Interviewer: The target is a DUF1573 domain-containing protein from Cytophagales: MKQVMKKSLIAVLCSLCTVSFAQQKQPFSTCSAAFIDSKMIVNLFQPTGQCRLSPKASGELTVKTIALSSTESKPLNKIPFTVAIRDKATNTLHMYSRKPMCQIPVQRVLANCKKGDNIVLLTVSNRYALPHNEILVK

The starting binder is a nanobody: QVQLVESGGGLVQPGGSLRLSCAASGFNISEDMMIWVRQAPGKGPEWIAYIYYFYIWYRDDSTKGRFTISRDNAKNTLYLQMTSLKPEDTALYYCARDPSIEEPNDYRGPGTQVTVSS

Predicted structure:
């Protein structure tokens, strides 16, 4: 199942960095990433990066905006998100909660997951791209 | 008192188009995952599309490219635009508010019948 247009456009916007004389890093400041405590979940902040978690993982799950520059990627601010679980067997989404949140103990989400399920993070504003929004439960 | 009421079904010839509406009351559809589902006689329910905030998911099979989900938040109304209708699209179409793990009860409307035949 694929998200039509909106998710694909958001992912493309994150990968389409504007280049200008002098600076041009404005588009990178609109991207976001998922964290457990202070650690970014994606193994590499690149289009091919992967997010994986053990079912025994613990800590505070957040989504934060990222400032990108030629030398670093820097977390800035928490933003609201919701959590769904994509069931491996049926490929269907099951919302964890309808109301947006700024953080959640990841253990609560993982308690509802089976091996091979994906934790799906959904931002509630299209101002922020979240290119690595699916986390495989290994 | 959550309520969903579908309309816009009817009899249509193959190749035709219909726009289904789902008027919601008692909750705000802009903030919930909403689904169009259909059920043909003698078959189980078959989801068609989900919408949540700016995210849209379509089932990737016989309805692909022919059906479009949308909503009007000001009217609290969900839509399903159907084009290029085929006899196999004959079914009861209903909208639903998807349950969540924290709120497992679902809510659905009574549905609107779509019949595609010559």
């Amino acid at each position: 199942m694929k998200q039509v247009m909106k998710k694909s456009l958001i992912a493309v916007l994150c990968s389409l960095c504007t280049v200008s004389f002098a600076q041009q890093k404005q588009p990178f400041s609109t991207c976001s990433a998922a964290f457990i405590d202070s650690k970014m979940i994606v193994n590499l902040f690149q289009p091919t990066g992967q997010c994986r978690l053990s079912p025994k993982a613990s800590g505070e799950l957040t989504v934060k905006t990222i400032a990108l520059s030629s030398t670093e990627s820097k977390p800035l601010n928490k933003i609201p998100f919701t959590v769904a679980i994509r069931d491996k067997a049926t490929n269907t989404l099951h919302m964890y909660s309808r109301k947006p949140m700024c953080q959640i103990p990841v253990q609560r989400v993982l308690a509802n997951c089976k091996k091979g399920d994906n934790i799906v993070l959904l931002t509630v504003s299209n101002r922020y791209a979240l290119p690595h929004n699916e986390i495989l439960v290994k | 008192q959550v309520q969903l009421v579908e309309s816009g079904g009817g009899l249509v010839q193959p190749g035709g188009s219909l726009r289904l509406s789902c008027a919601a009351s008692g909750f705000n559809i802009s903030e919930d995952m909403m689904i169009w589902v259909r059920q043909a006689p003698g078959k189980g329910p078959e989801w068609i599309a989900y919408i949540y905030y700016f995210y849209i998911w379509y089932r990737d099979d016989s309805t692909k490219g022919r059906f479009t989900i949308s909503r009007d938040n000001a009217k609290n109304t969900l839509y399903l635009q159907m084009t290029s209708l085929k006899p196999e699209d004959t079914a009861l179409y209903y909208c639903a508010r998807d349950p969540s793990i924290e709120e497992p009860n679902d809510y659905r409307g009574p549905g609107t019948q779509v019949t595609v035949s010559s």

How does it sit?

Designer: Every structure and outcome here comes from computational prediction, not measurement. Numbering the nanobody sequentially, its CDR2 loop lays Tyr52, Tyr53, Phe54, Tyr55 and Trp57 across a hydrophobic patch of target Leu93, Met95, Leu122 and Val124. CDR3 pairs its backbone with target Met95 and Tyr96, while binder Asp32 and Glu103 form salt bridges with target Arg98.

Interviewer: The first step combines Phe54→Trp and Tyr55→Phe in CDR2. What happens?

Designer: Phe54 rests against target Val124, Ser125 and Asn126, while Tyr55 touches target Leu122 and hydrogen-bonds to Thr123. The pair ranks level with the start and is not kept. Phe55 loses its hydrogen bonds, but Trp54 bonds to the target's Thr123 backbone and reaches Phe21, Gln24 and Phe28, so gain may offset loss.

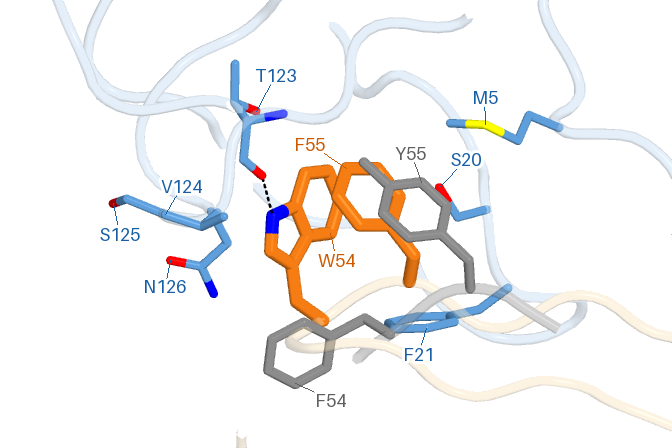
Phe54→Trp and Tyr55→Phe, with old side chains gray, new ones orange, and target residues including Phe21 and Thr123 blue. Dashes in these pictures mark polar contacts in a single prediction; the text goes by what most predictions agree on, which may be fewer bonds.

Interviewer: What about Asp98→Glu in CDR3?

Designer: Binder Asp98 only grazes target Leu93 and Met95. The change is predicted to be harmless, without benefit. The longer acid brushes target Leu93 and Arg98, apparently too lightly to matter.

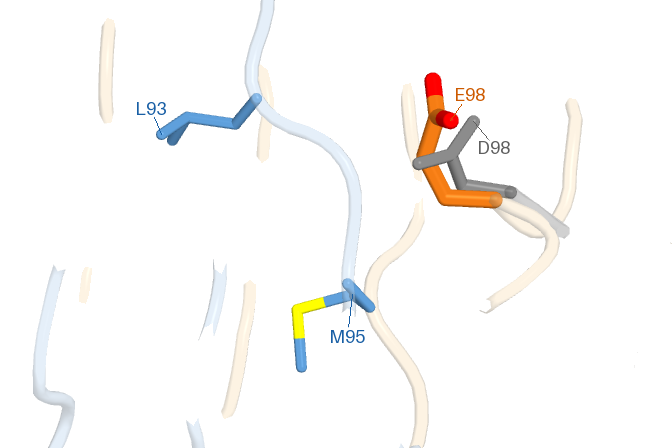
Asp98→Glu beside target Leu93 and Met95.

Interviewer: And next door, Pro99→Gly?

Designer: Pro99 has marginal contact with target Met95. Glycine scores above it, and this design becomes the current lead. The contact stays marginal and doesn't explain the gain; perhaps a more flexible backbone helps CDR3 settle.

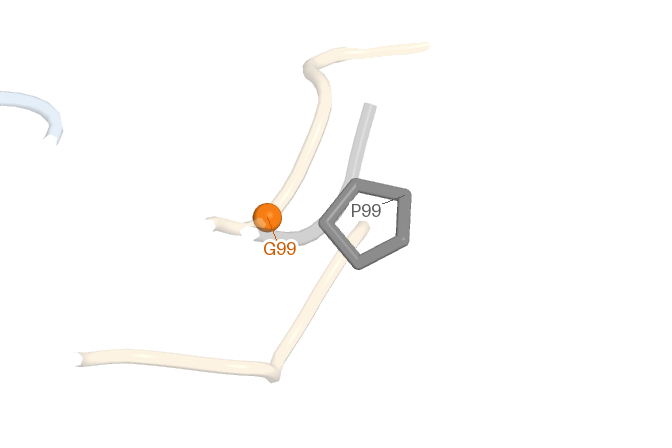
Pro99→Gly, with no target residue near enough to draw.

Interviewer: How does Trp57→Tyr in CDR2 fare?

Designer: Trp57 covers target Leu93 and Leu122. The change is predicted to diminish binding. Tyrosine keeps only Leu93 and the binder shifts, suggesting that in this setting the smaller ring finds nothing to replace the lost packing.

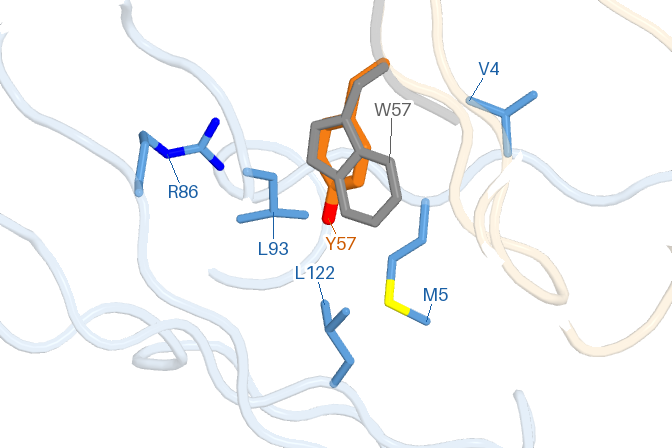
Trp57→Tyr with target Arg86, Leu93 and Leu122.

Interviewer: What does Arg97→Lys do in CDR3?

Designer: Binder Arg97 sits near target Arg98, another positive charge. Lysine ranks lower. The like charges remain neighbors, so the contacts leave this result unexplained.

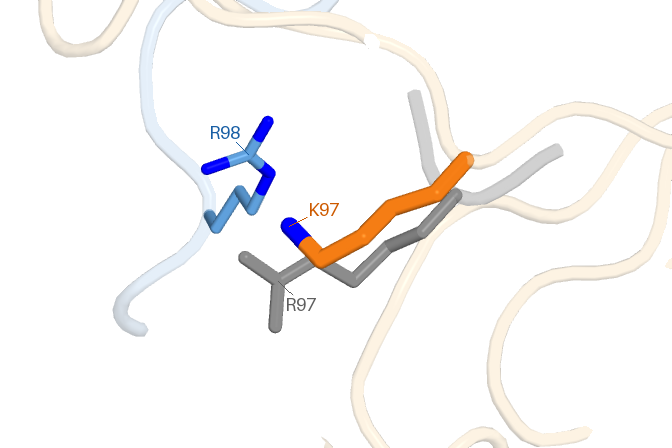
Arg97→Lys near target Arg98.

Interviewer: And Ser100→Tyr, in the same loop?

Designer: Ser100 lies against target Met95 and Ser97. The variant ties with the current lead, so serine stays. The ring adds target Tyr96 and Arg98, and binder Met33, Trp47 and Ile101 gain contacts too. Extra contact alone seems insufficient.

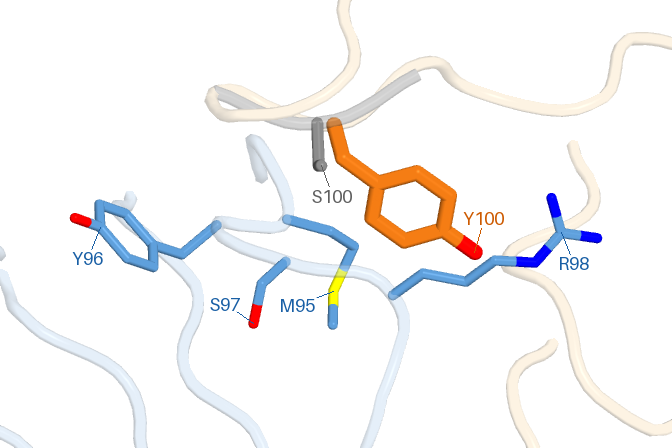
Ser100→Tyr along target Met95 through Arg98.

Interviewer: What comes of Arg59→Leu in CDR2?

Designer: Arg59 has no lasting contact with the target. The ranking hardly moves. Leucine finds no partner either, which may be why trading charge for a hydrophobic group achieves little.

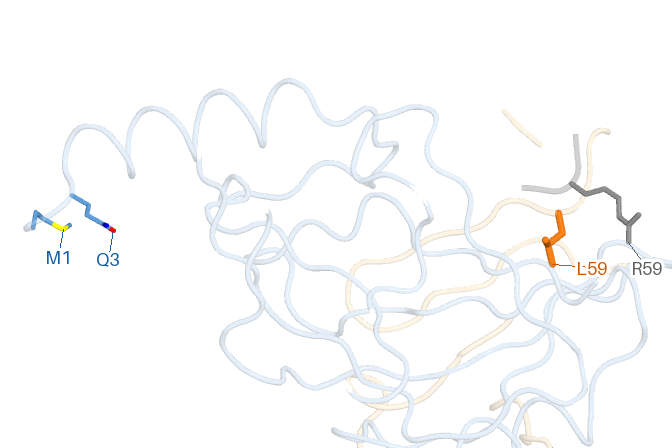
Arg59→Leu with target Met1 and Gln3.

Interviewer: This step pairs Ile29→Leu with Asp32→Glu in CDR1. How does it compare?

Designer: Ile29 makes no persistent contact, and Asp32 pairs with target Arg98. Together the changes are predicted to be harmless, but are not adopted. Leu29 stays uninvolved and Glu32 keeps the salt bridge, so charge probably matters more than length here.

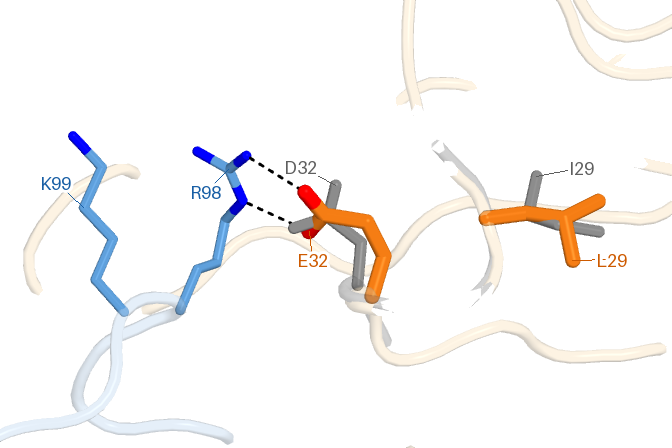
Ile29→Leu and Asp32→Glu with target Arg98 and Lys99.

Interviewer: What about Tyr55→Ala?

Designer: Tyr55 leans on target Leu122 and Thr123, hydrogen-bonding to the threonine's backbone and side chain. The change is predicted to be harmful. Alanine holds none of these contacts, presumably because a methyl group offers neither reach nor a hydroxyl.

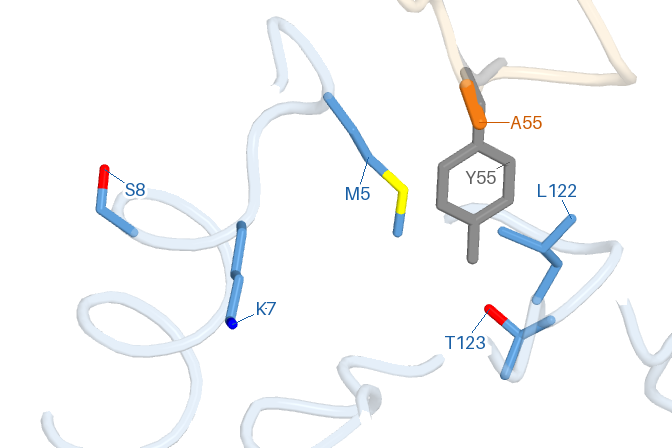
Tyr55→Ala with target Leu122 and Thr123.

Interviewer: And Tyr58→Phe in CDR2 together with Ser100→Ile?

Designer: Tyr58 skims target Gln3 and Lys6, and Ser100 touches target Met95 and Ser97. The result scores about the same, so neither is kept. Phe58 has no stable partner, while Ile100 adds target Arg98. The binder repositions, gaining hydrogen bonds to the target's Leu93 and Met95 backbones but losing those to Tyr96, possibly an even trade.

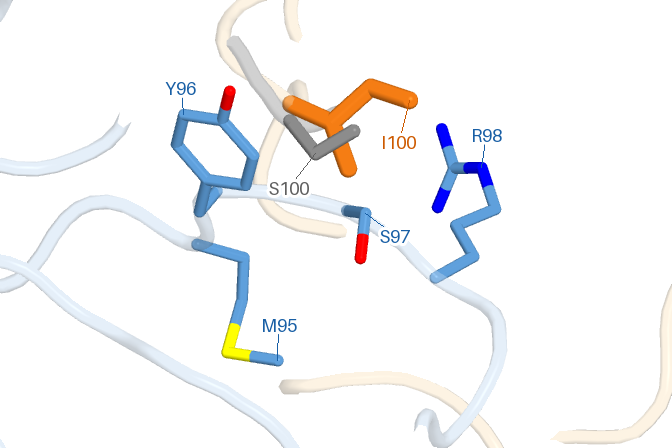
Ser100→Ile beside target Met95 through Arg98.

Interviewer: Suppose Tyr58→Phe comes with Trp57→Leu instead?

Designer: Trp57 spans target Leu93 and Leu122, with Tyr58 at the fringe. This pair scores below the current lead. The binder moves, Leu57 meets target Phe21 instead, and Phe58 remains unengaged. Losing the broad ring is the likelier cause, though the changes aren't separated.

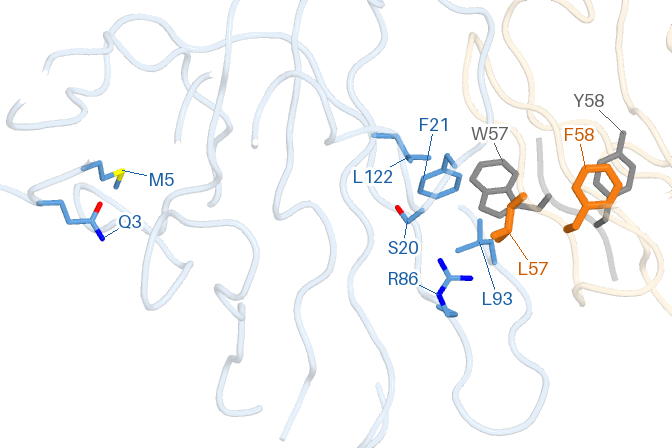
Trp57→Leu and Tyr58→Phe with target Phe21, Leu93 and Leu122.

Interviewer: How about Arg59→Thr?

Designer: Arg59 still lacks a regular partner. Threonine is predicted to be helpful and joins Gly99 in the current lead. It only brushes target Asn91, but binder Trp47 now meets target Thr92, and binder Tyr50 and Asp98 hydrogen-bond to the backbones of target Leu93 and Met95, respectively. A short polar residue may permit closer seating than arginine or leucine does.

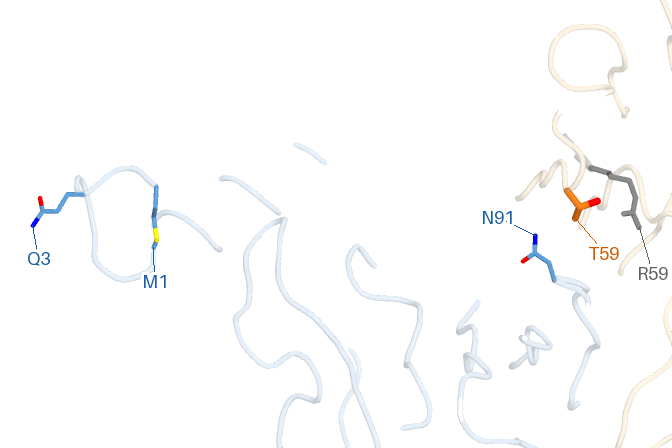
Arg59→Thr with target Met1, Gln3 and Asn91.

Interviewer: What happens with Phe54→Arg plus Trp57→Tyr?

Designer: Phe54 touches target Ser125 and Asn126, and Trp57 covers target Leu93 and Leu122. The combination is predicted to boost binding, and both changes carry forward. Arg54 hydrogen-bonds to target Gln23, Thr123 and Ser125, pairs backbones with Gln24 and rests on Phe28. Tyr57 contacts target Phe21, Arg86 and Leu93 and bonds to the Asn91 backbone. Binder Ile56 also gains a backbone bond with target Ala22.

Tyr57 alone ranks lower in the earlier design, so its value seems to depend on context, perhaps Arg54 or Thr59. Neither change in this step can take sole credit.

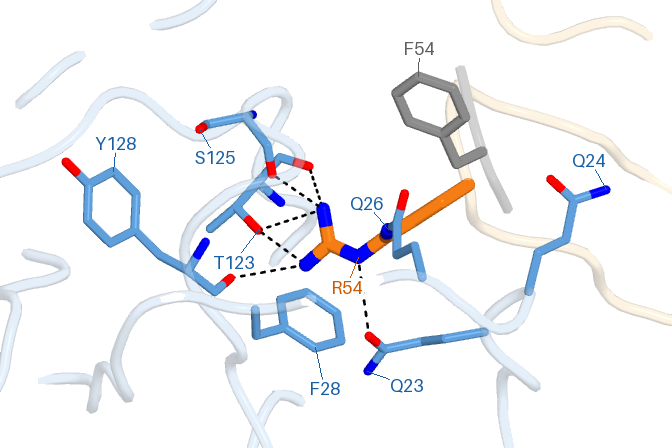
Phe54→Arg among target Gln23, Gln24, Phe28, Thr123 and Ser125.

Interviewer: And Ile56→Val, within that stretch?

Designer: Besides its backbone bond to target Ala22, Ile56 touches target Gln24. Valine ranks about equally, so isoleucine stays. The Gln24 contact goes but the bond survives, suggesting that the backbone does the main work.

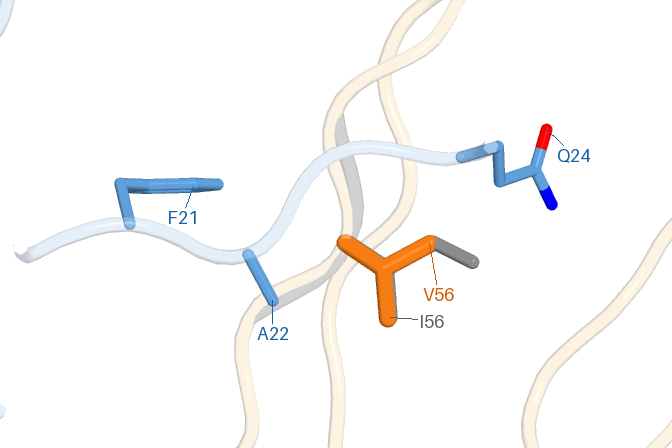
Ile56→Val beside target Phe21, Ala22 and Gln24.

Interviewer: What does Tyr50→Met do in CDR2?

Designer: Tyr50 sits on target Thr92 and Leu93 and bonds to the Leu93 backbone. Methionine scores far below the current lead. It keeps only the Leu93 packing, and despite some new contacts nearby, the binder also loses hydrogen bonds to target Gln23, Ala22 and Asn91. The tyrosine may position the whole loop.

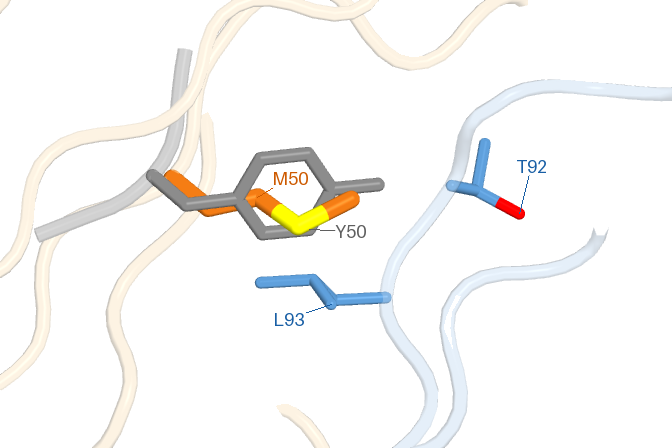
Tyr50→Met with target Thr92 and Leu93.

Interviewer: How do Tyr55→Ile and Ser100→Ile do together?

Designer: Tyr55 now touches target Phe21, Gln23 and Leu122 and bonds to Thr123, while Ser100 meets target Met95 and Ser97. The pair ranks far lower. No reliable binding arrangement emerges, so there are no new contacts to read. Since Ile100 is tolerated in an earlier design, suspicion falls on position 55.

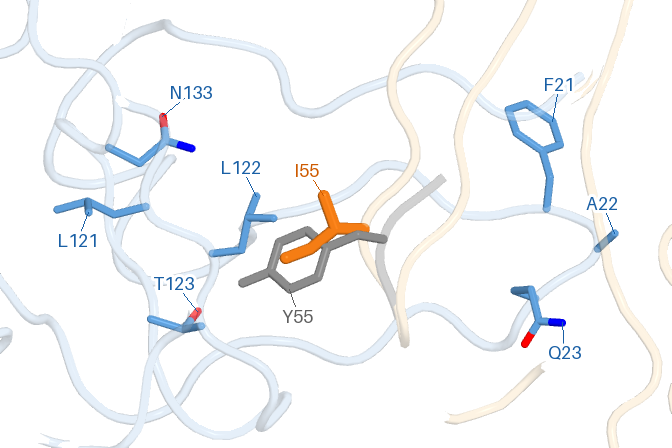
Tyr55→Ile with target Phe21, Gln23, Leu122 and Thr123.

Interviewer: And Tyr55→Ile with Ser100→Glu?

Designer: The same contacts are at stake, around target Thr123 and Met95. This is predicted to be very harmful, and the binder's placement is again uncertain. The shared Ile55 is the likely cause, though not isolated: a branched aliphatic side chain may be a poor substitute for a long, flat ring.

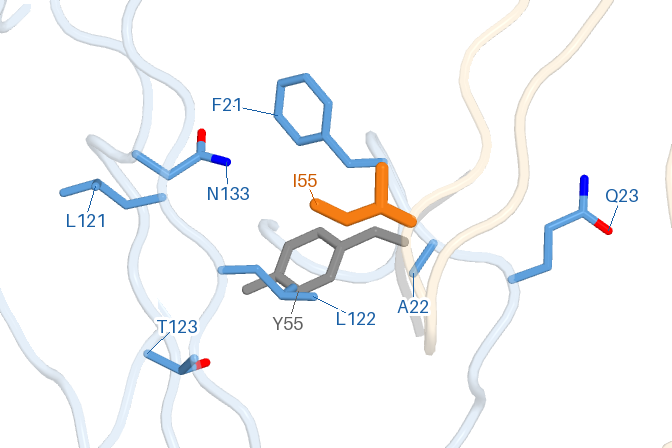
Tyr55→Ile amid target Phe21, Ala22, Leu122 and Thr123.

Interviewer: What about Tyr50→Phe?

Designer: Tyr50 offers packing against target Thr92 and Leu93, plus its hydrogen bond. Phenylalanine ranks lower. It retains the packing but loses that bond, and the binder's bonds to target Gln23 and Ala22 disappear too. The drop is smaller than with methionine, suggesting that ring and hydroxyl both contribute.

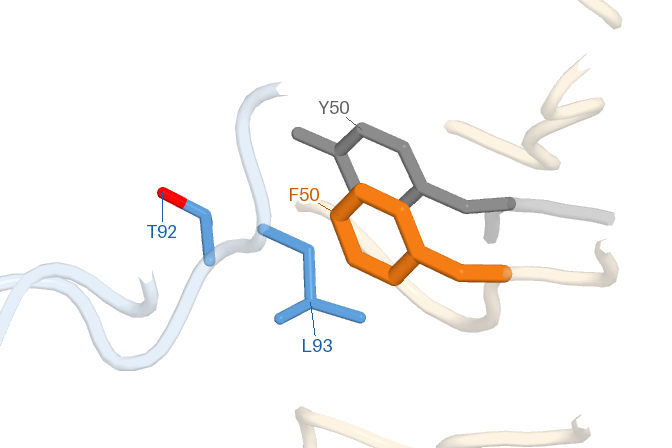
Tyr50→Phe with target Thr92 and Leu93.

Interviewer: Which design comes out best overall?

Designer: The one carrying Phe54→Arg, Trp57→Tyr, Arg59→Thr and Pro99→Gly. It ranks far higher than the start, with a confidently predicted interface.

Its sequence is: QVQLVESGGGLVQPGGSLRLSCAASGFNISEDMMIWVRQAPGKGPEWIAYIYYRYIYYTDDSTKGRFTISRDNAKNTLYLQMTSLKPEDTALYYCARDGSIEEPNDYRGPGTQVTVSS

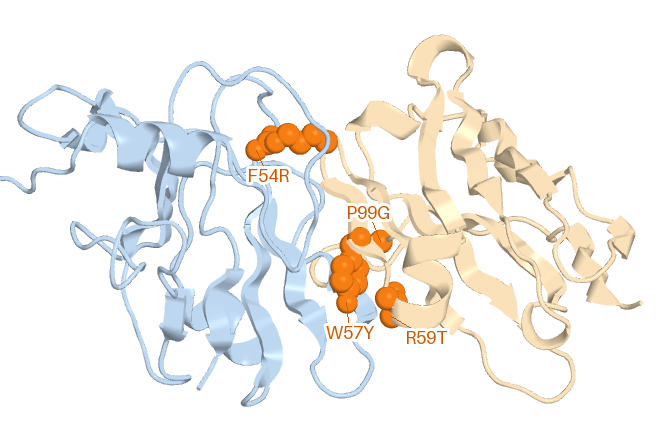
The whole final complex, with the target pale blue, the binder pale orange and side chains that differ from the start as orange spheres.

Interviewer: So what does this target want from a binder?

Designer: The predictions favor a CDR2 that combines aromatic packing with hydrogen bonds to the target's backbone: Tyr50 at target Leu93, and Tyr55 at target Leu122 and Thr123. They favor Arg54 and Tyr57 together, with the loop engaging target Phe21 through Gln24, supported by a small polar Thr59 and a flexible Gly99. The best model also retains CDR3's backbone pairing with target Met95 and Tyr96, and acids at binder positions 32 and 103 facing target Arg98.

They disfavor removing the ring or hydroxyl at binder position 50, a nonaromatic residue at 55, lysine at 97, and shrinking Trp57 without compensating contacts. Binder positions 29, 56, 58 and 100 tolerate some variation, but extra bulk at 100 brings no predicted gain.